The surface this nanobody covers is largely helical: a small hydrophobic patch of leucine, valine and methionine, bordered by acidic side chains. It belongs to our target, the acyl carrier protein of Diaphorina citri.

Here is the target sequence: ADEAPPGKPTFNEVTQRVLKVVKAYDKVTADKLTTESHFINDLGLDSLDHVEVIMAMEDEFGFEIPDRDAEKLLHVKDVIRYIADREDVYE

And here is the starting nanobody: QVQLVESGGGLVQAGGSLRLSCAASGRTSNIYAVGWFRQAPGKERDIVAAIFLKNGRTYYADSVKGRFTISRDNAKNTVYLQMNSLKPEDTAVYYCNARSYEPGTDRRESSWGQGTQVTVSS

A model of the two together, with the target as the first chain:
């Protein structure tokens, strides 16, 4: 699970990069941010914040996330899993 | 520190067009995103479109894709929402929202305009 193909991030790298992107928001404190956090219920993001987070993930990882997929990414771990699946990265 | 004034709303027949403007003043250099939201009577305020100034990317709600276009005139500190092929379902108060960084920090803040009414008659 740690060993990714050449040119692919590891699962831990995906996790850390996702957390970095989320941490950039002023409503998010390090104390409240975990991989289990719900963007709206736990982190207090509104719909523009969520759009911005999804777009920032696209920019960070270099691929598009369609709206129908994005609407299901409500916890930090959902984003991590989605990106890991798209990058063929496993624990 | 950022003031927003919306304009361009009005009454229009279905199939018609309107262009909304959101003029920003004050400390505008730190604005990194502008969004248009709308709120129909008895409904929650929903995102319609957004433009992210850092990378130029745009977002559109599915209900308006292909009909609405968000754009910016950097020289005028103004963001536009061109609304074509209007439907009665588009009737709402439209609000502009600007997101900016607080001076000297990475913290973000949000400013709202007063809203402009759009009414689409059948």

Residues are numbered sequentially along each chain, without an antibody numbering scheme. Every structure and binding outcome we discuss is computed rather than measured. Each design is built on, and compared with, the best one so far, which we call the reference.

We begin with Arg108Ser in the binder's CDR3. The arginine lies against the target's Tyr25 and Asp26 and forms a salt bridge with Glu52. Predicted affinity is essentially unchanged, so the reference stays. The serine hydrogen-bonds to target Lys27; elsewhere, binder Arg99 gains packing against target Asp46, while binder Ile47 loses touch with Leu48. The gains may roughly offset the losses.

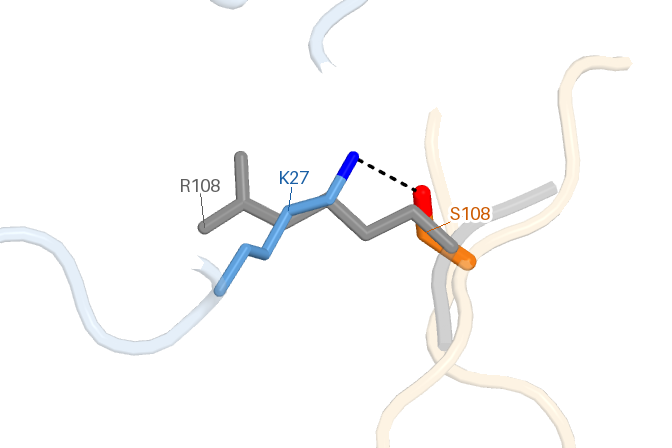
Arg108Ser near target Lys27, with the old binder laid onto the new pose, the old side chain gray, the new one orange and the target's residues blue. Dashes in these pictures mark polar contacts in a single prediction; only those that persist from model to model count as bonds in the text.

Next comes Arg57Leu in CDR2. This arginine rests on target Met55 and pairs with Glu58 and Asp59. The design underperforms badly in silico, and no reliable pose emerges. Leucine could plausibly pack against methionine, but it offers nothing to carboxylates, so the missing charge is a likely cause.

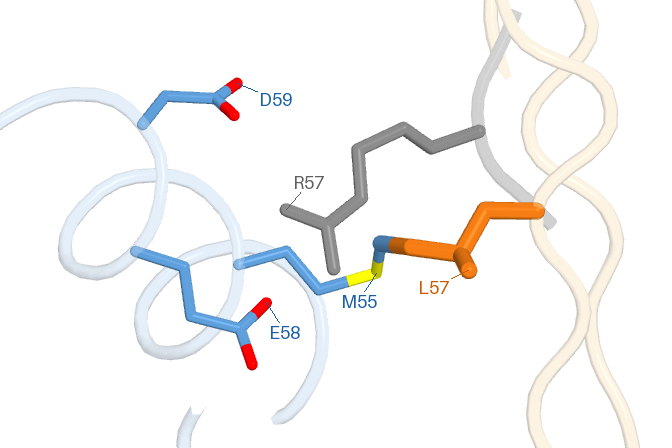
Arg57Leu beside target Met55, Glu58 and Asp59.

Now we combine Arg57Tyr with Arg99Val. Arg57 has the contacts just described, while Arg99, in CDR3, forms salt bridges with target Asp46 and Asp49 and leans on Leu48. Predicted affinity decreases, and the binder's placement is uncertain. Removing two positive charges facing an acidic surface may be costly, though we cannot divide the blame between the mutations.

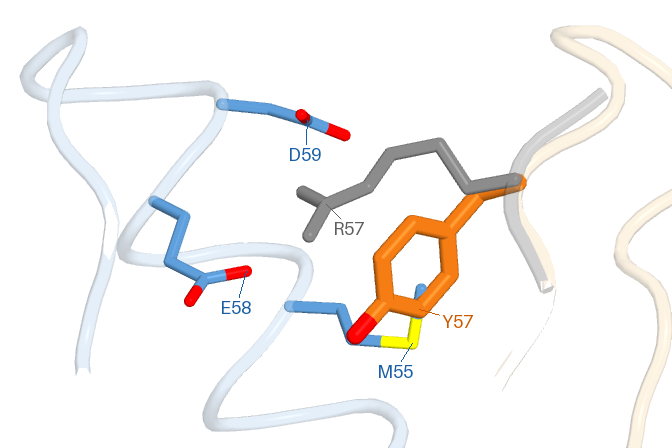
Arg57Tyr laid onto the reference pose, with target Met55, Glu58 and Asp59.

Consider Asn55Arg together with Arg108Asp. The binder's Asn55, in CDR2, has no lasting contact, whereas Arg108 meets target Tyr25, Asp26 and Glu52. Predicted affinity decreases sharply. There is no trustworthy pose to inspect. Aspartate near the target's Asp26 and Glu52 could be repelled, but the new arginine may also contribute.

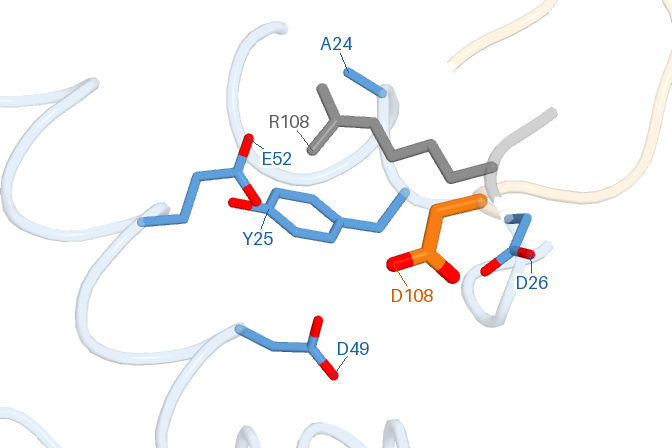
Arg108Asp laid onto the reference pose, near target Tyr25, Asp26, Asp49 and Glu52.

With Ala50Ile we turn to a CDR2 residue that only grazes target Leu48. This design underperforms the reference in silico, and its pose is unresolved. A light contact need not mean spare room, and a branched side chain may crowd this spot.

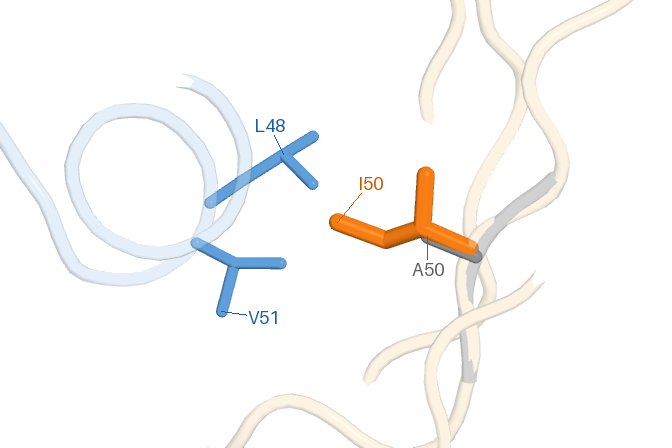
Ala50Ile laid onto the reference pose, beside target Leu48 and Val51.

Nearby, Phe52Val replaces a CDR2 ring that spreads across target Leu48, Val51, Glu52 and Met55. The design performs about level with the reference in silico and is not kept. Valine merely brushes Glu52 and Met55, and the contacts do not explain why losing so much packing costs so little.

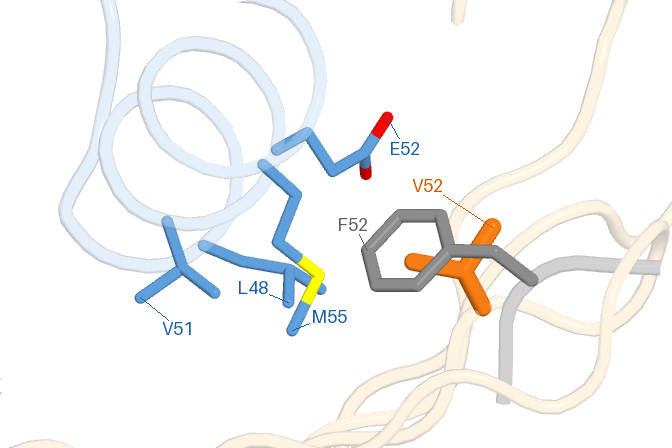
Phe52Val with target Leu48, Val51, Glu52 and Met55.

What about Arg99Ile? The arginine, remember, pairs with target Asp46 and Asp49 and touches Leu48. Predicted affinity holds about steady, and the reference stands. Isoleucine packs against Asp46 and Leu48. Binder Tyr59 also reaches target Met55, and binder Asp62 hydrogen-bonds to the backbone of target Asp67, although binder Ile47 leaves Leu48. These new contacts may compensate for the lost salt bridges.

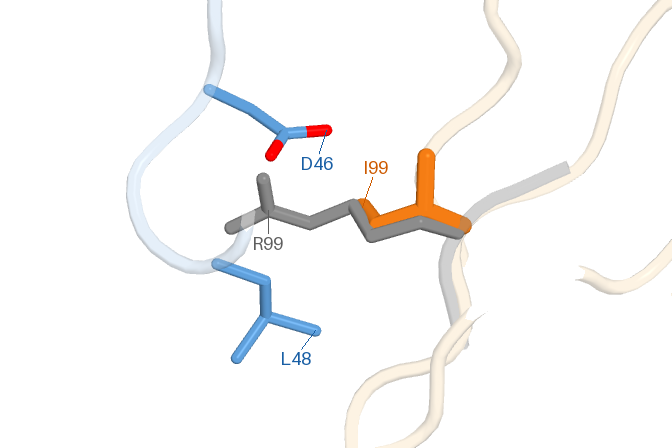
Arg99Ile near target Asp46 and Leu48, with the old binder laid onto the new pose.

Ala50Ser adds a hydroxyl to the alanine that lightly touches target Leu48. We see a decrease in predicted affinity, without a dependable pose. Serine is only a little larger, so polarity may matter as well as size: burying a hydroxyl beside leucine is costly unless it finds a partner.

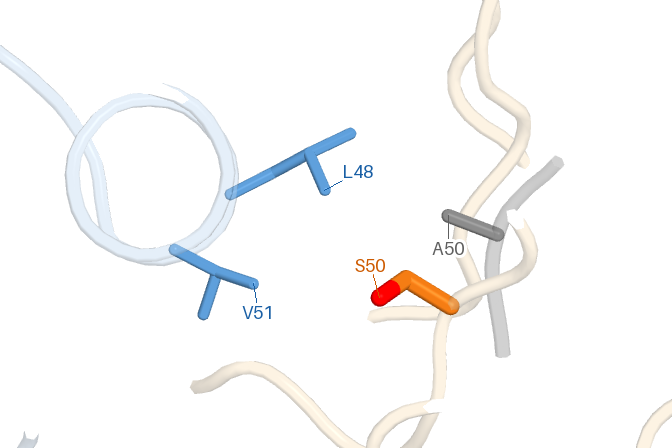
Ala50Ser beside target Leu48 and Val51.

Arg99Tyr puts an aromatic ring in place of the arginine that engages target Asp46, Leu48 and Asp49. In silico, the design underperforms, and its contacts cannot be assigned reliably. Perhaps tyrosine gives up the salt bridges while being the wrong shape for the substitute packing that isoleucine finds.

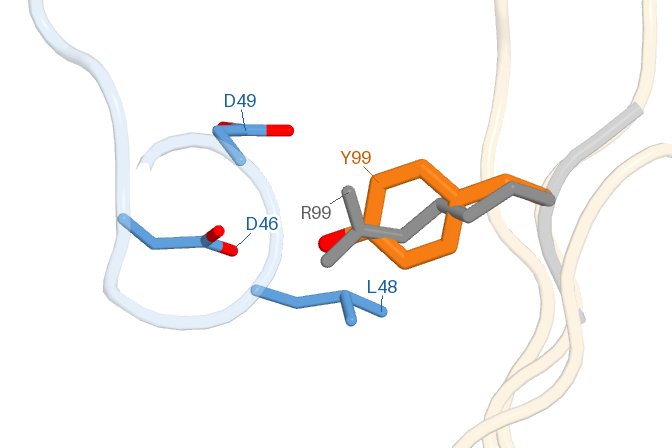
Arg99Tyr laid onto the reference pose, with target Asp46, Leu48 and Asp49.

Ala50Leu again changes the binder's small side chain at the edge of target Leu48. The decrease in predicted affinity is large, and no convincing pose results. Taken with isoleucine and serine, this suggests a tight, nonpolar space suited to a methyl group.

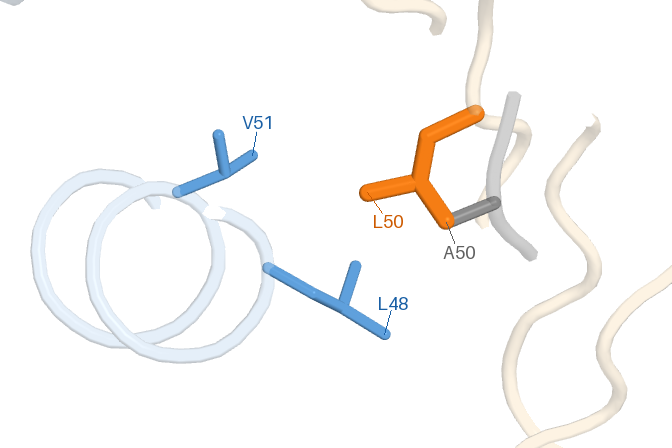
Ala50Leu next to target Leu48 and Val51.

Tyr59Phe removes the hydroxyl from a CDR2 ring that sits on target Val51. This design outperforms the reference in silico and takes its place. Phenylalanine keeps Val51 and also packs against target Asp67 and Glu71. In the binder's framework, Tyr60 and Asp62 gain backbone hydrogen bonds to Asp67 and Glu71, respectively. Losing the hydroxyl seems to let this whole stretch settle closer.

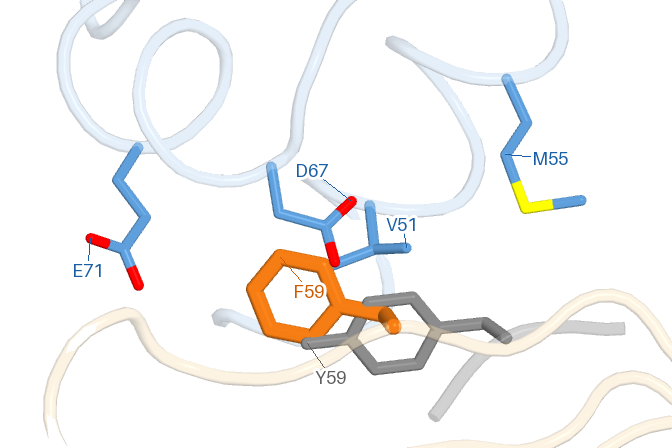
Tyr59Phe with target Val51, Met55, Asp67 and Glu71.

On that background comes Arg108Tyr. Here the arginine packs against target Tyr25 and Asp26, makes a backbone hydrogen bond with Asp26, and forms salt bridges with Asp26 and Glu52. Predicted affinity decreases. Tyrosine retains only the packing on Asp26, so it probably loses the polar network without the compensation that serine found earlier.

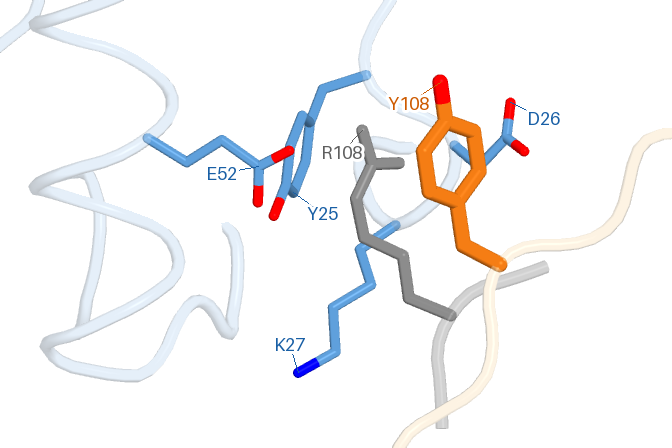
Arg108Tyr among target Tyr25, Asp26, Lys27 and Glu52.

Asn55Ser shortens a CDR2 residue that has no consistent partner on the target. Predicted affinity increases, and the reference now carries both Tyr59Phe and Asn55Ser. Serine has no consistent partner either, so the contacts leave this gain unexplained. An effect on loop shape is one possibility.

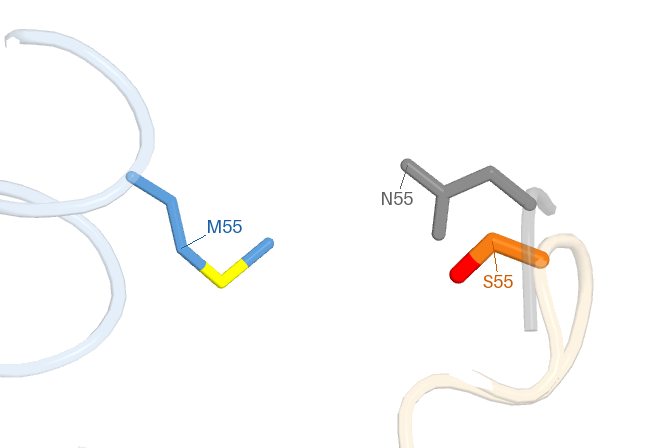
The binder's Asn55Ser, shown with the target's Met55.

Now take Ala50Pro with Arg99Lys. Ala50 skims target Leu48. In this reference, Arg99 touches Leu48 and pairs with target Asp46, Asp49 and Glu52, while lying near the positive Lys27. The design underperforms by a wide margin in silico, leaving no credible pose. Proline could distort the backbone at an already sensitive position, and lysine may span the carboxylates less well, but neither mutation is tested alone.

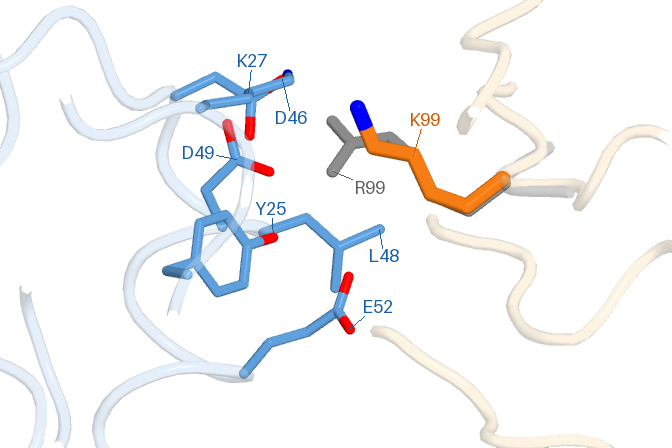
Arg99Lys laid onto the reference pose, near target Lys27, Asp46, Leu48, Asp49 and Glu52.

Phe52Leu and Phe59Ile exchange two CDR2 rings for aliphatic side chains. Phe52 covers target Val51, Glu52 and Met55, and Phe59 lies against Val51 and Asp67. Predicted affinity decreases steeply. Leucine keeps only Met55, and isoleucine only Val51. Binder Arg57 stops packing on Met55, and the backbone hydrogen bonds of binder Tyr60 and Asp62 disappear. Since those bonds arrived with Phe59, and valine was tolerated at 52, position 59 is the likelier culprit, though the pair cannot prove it.

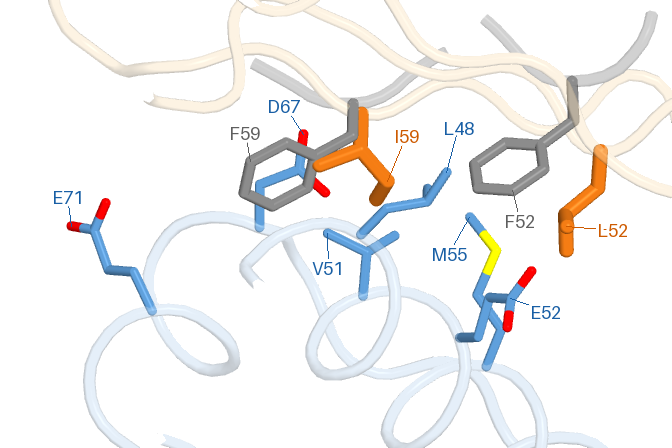
Phe52Leu and Phe59Ile with target Leu48, Val51, Glu52, Met55, Asp67 and Glu71.

Another pair is Ala33Val in CDR1 and Arg107Lys in CDR3. Ala33 makes no stable contact, and Arg107 just brushes target Asp26. In silico this design outperforms the reference, so both mutations carry forward. Valine now packs against target Leu48, lysine still just brushes Asp26, and binder Arg99 is no longer close to the like charge of target Lys27. Extra hydrophobic packing is an appealing explanation, but the credit belongs to the pair.

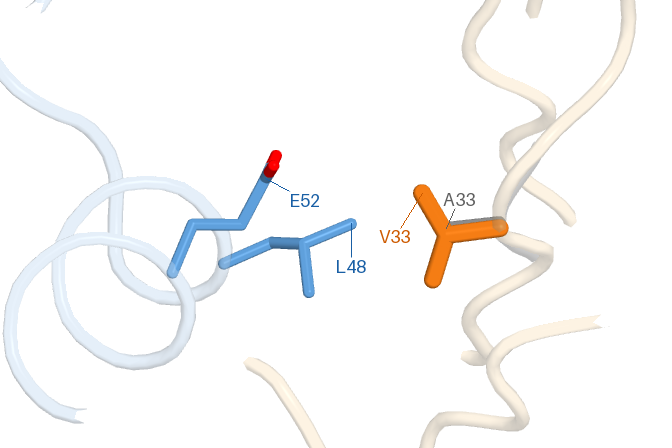
Ala33Val near target Leu48 and Glu52.

Asp106Ser removes a negative charge from CDR3, at a residue in glancing contact with target Asp26. Predicted affinity stays about the same, and the mutation is not retained. Serine makes the same marginal contact, which suggests that this position is too peripheral for its charge to matter much.

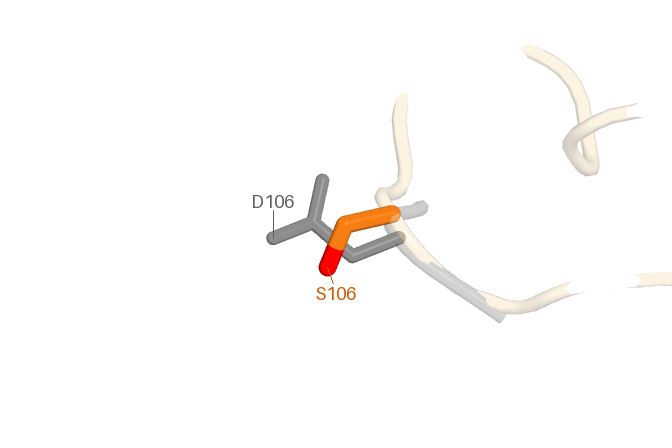
Asp106Ser, with no target residue close enough to be drawn.

The best design overall therefore carries Ala33Val, Asn55Ser, Tyr59Phe and Arg107Lys. It far outperforms the starting nanobody in silico, and its interface is predicted with confidence.

Here is its sequence: QVQLVESGGGLVQAGGSLRLSCAASGRTSNIYVVGWFRQAPGKERDIVAAIFLKSGRTFYADSVKGRFTISRDNAKNTVYLQMNSLKPEDTAVYYCNARSYEPGTDKRESSWGQGTQVTVSS

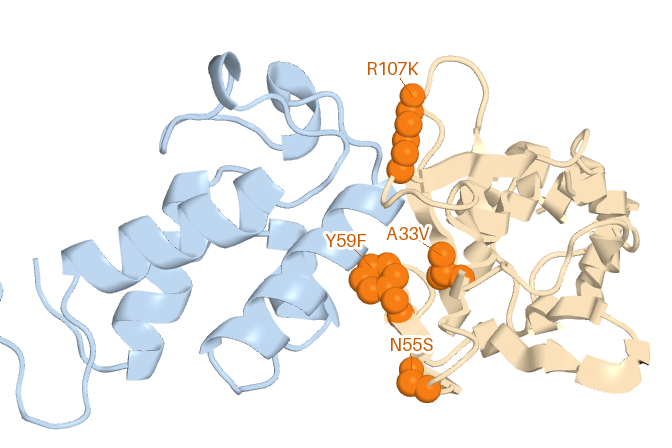
The whole final complex, with the target pale blue, the binder pale orange and the side chains that differ from the start as orange spheres.

So what does this target want from a binder? The predictions favor nonpolar cover for its hydrophobic patch. The binder's Val33, Phe37 and Ile47 gather around target Leu48, while Phe52 covers Val51 and Met55, although valine is tolerated there. At binder position 59 they favor phenylalanine, which reaches from target Val51 to Asp67 and Glu71 and comes with backbone hydrogen bonds from the neighboring framework. They also prefer alanine at 50 and, for reasons the contacts do not reveal, serine at 55.

Around the acidic border, the predictions generally favor positive charge: binder Arg57 against target Glu58, Arg99 against Asp46, Asp49 and Glu52, and Arg108 against Asp26 and Glu52. Isoleucine at 99 and serine at 108 each break even, apparently by finding other contacts.

As for what to avoid in the binder, the predictions argue against larger or polar side chains at 50, leucine at 57, and tyrosine at 99 or 108. On the less direct evidence of paired mutations, they also discourage an acid at 108 and giving up the rings at 52 and 59 together.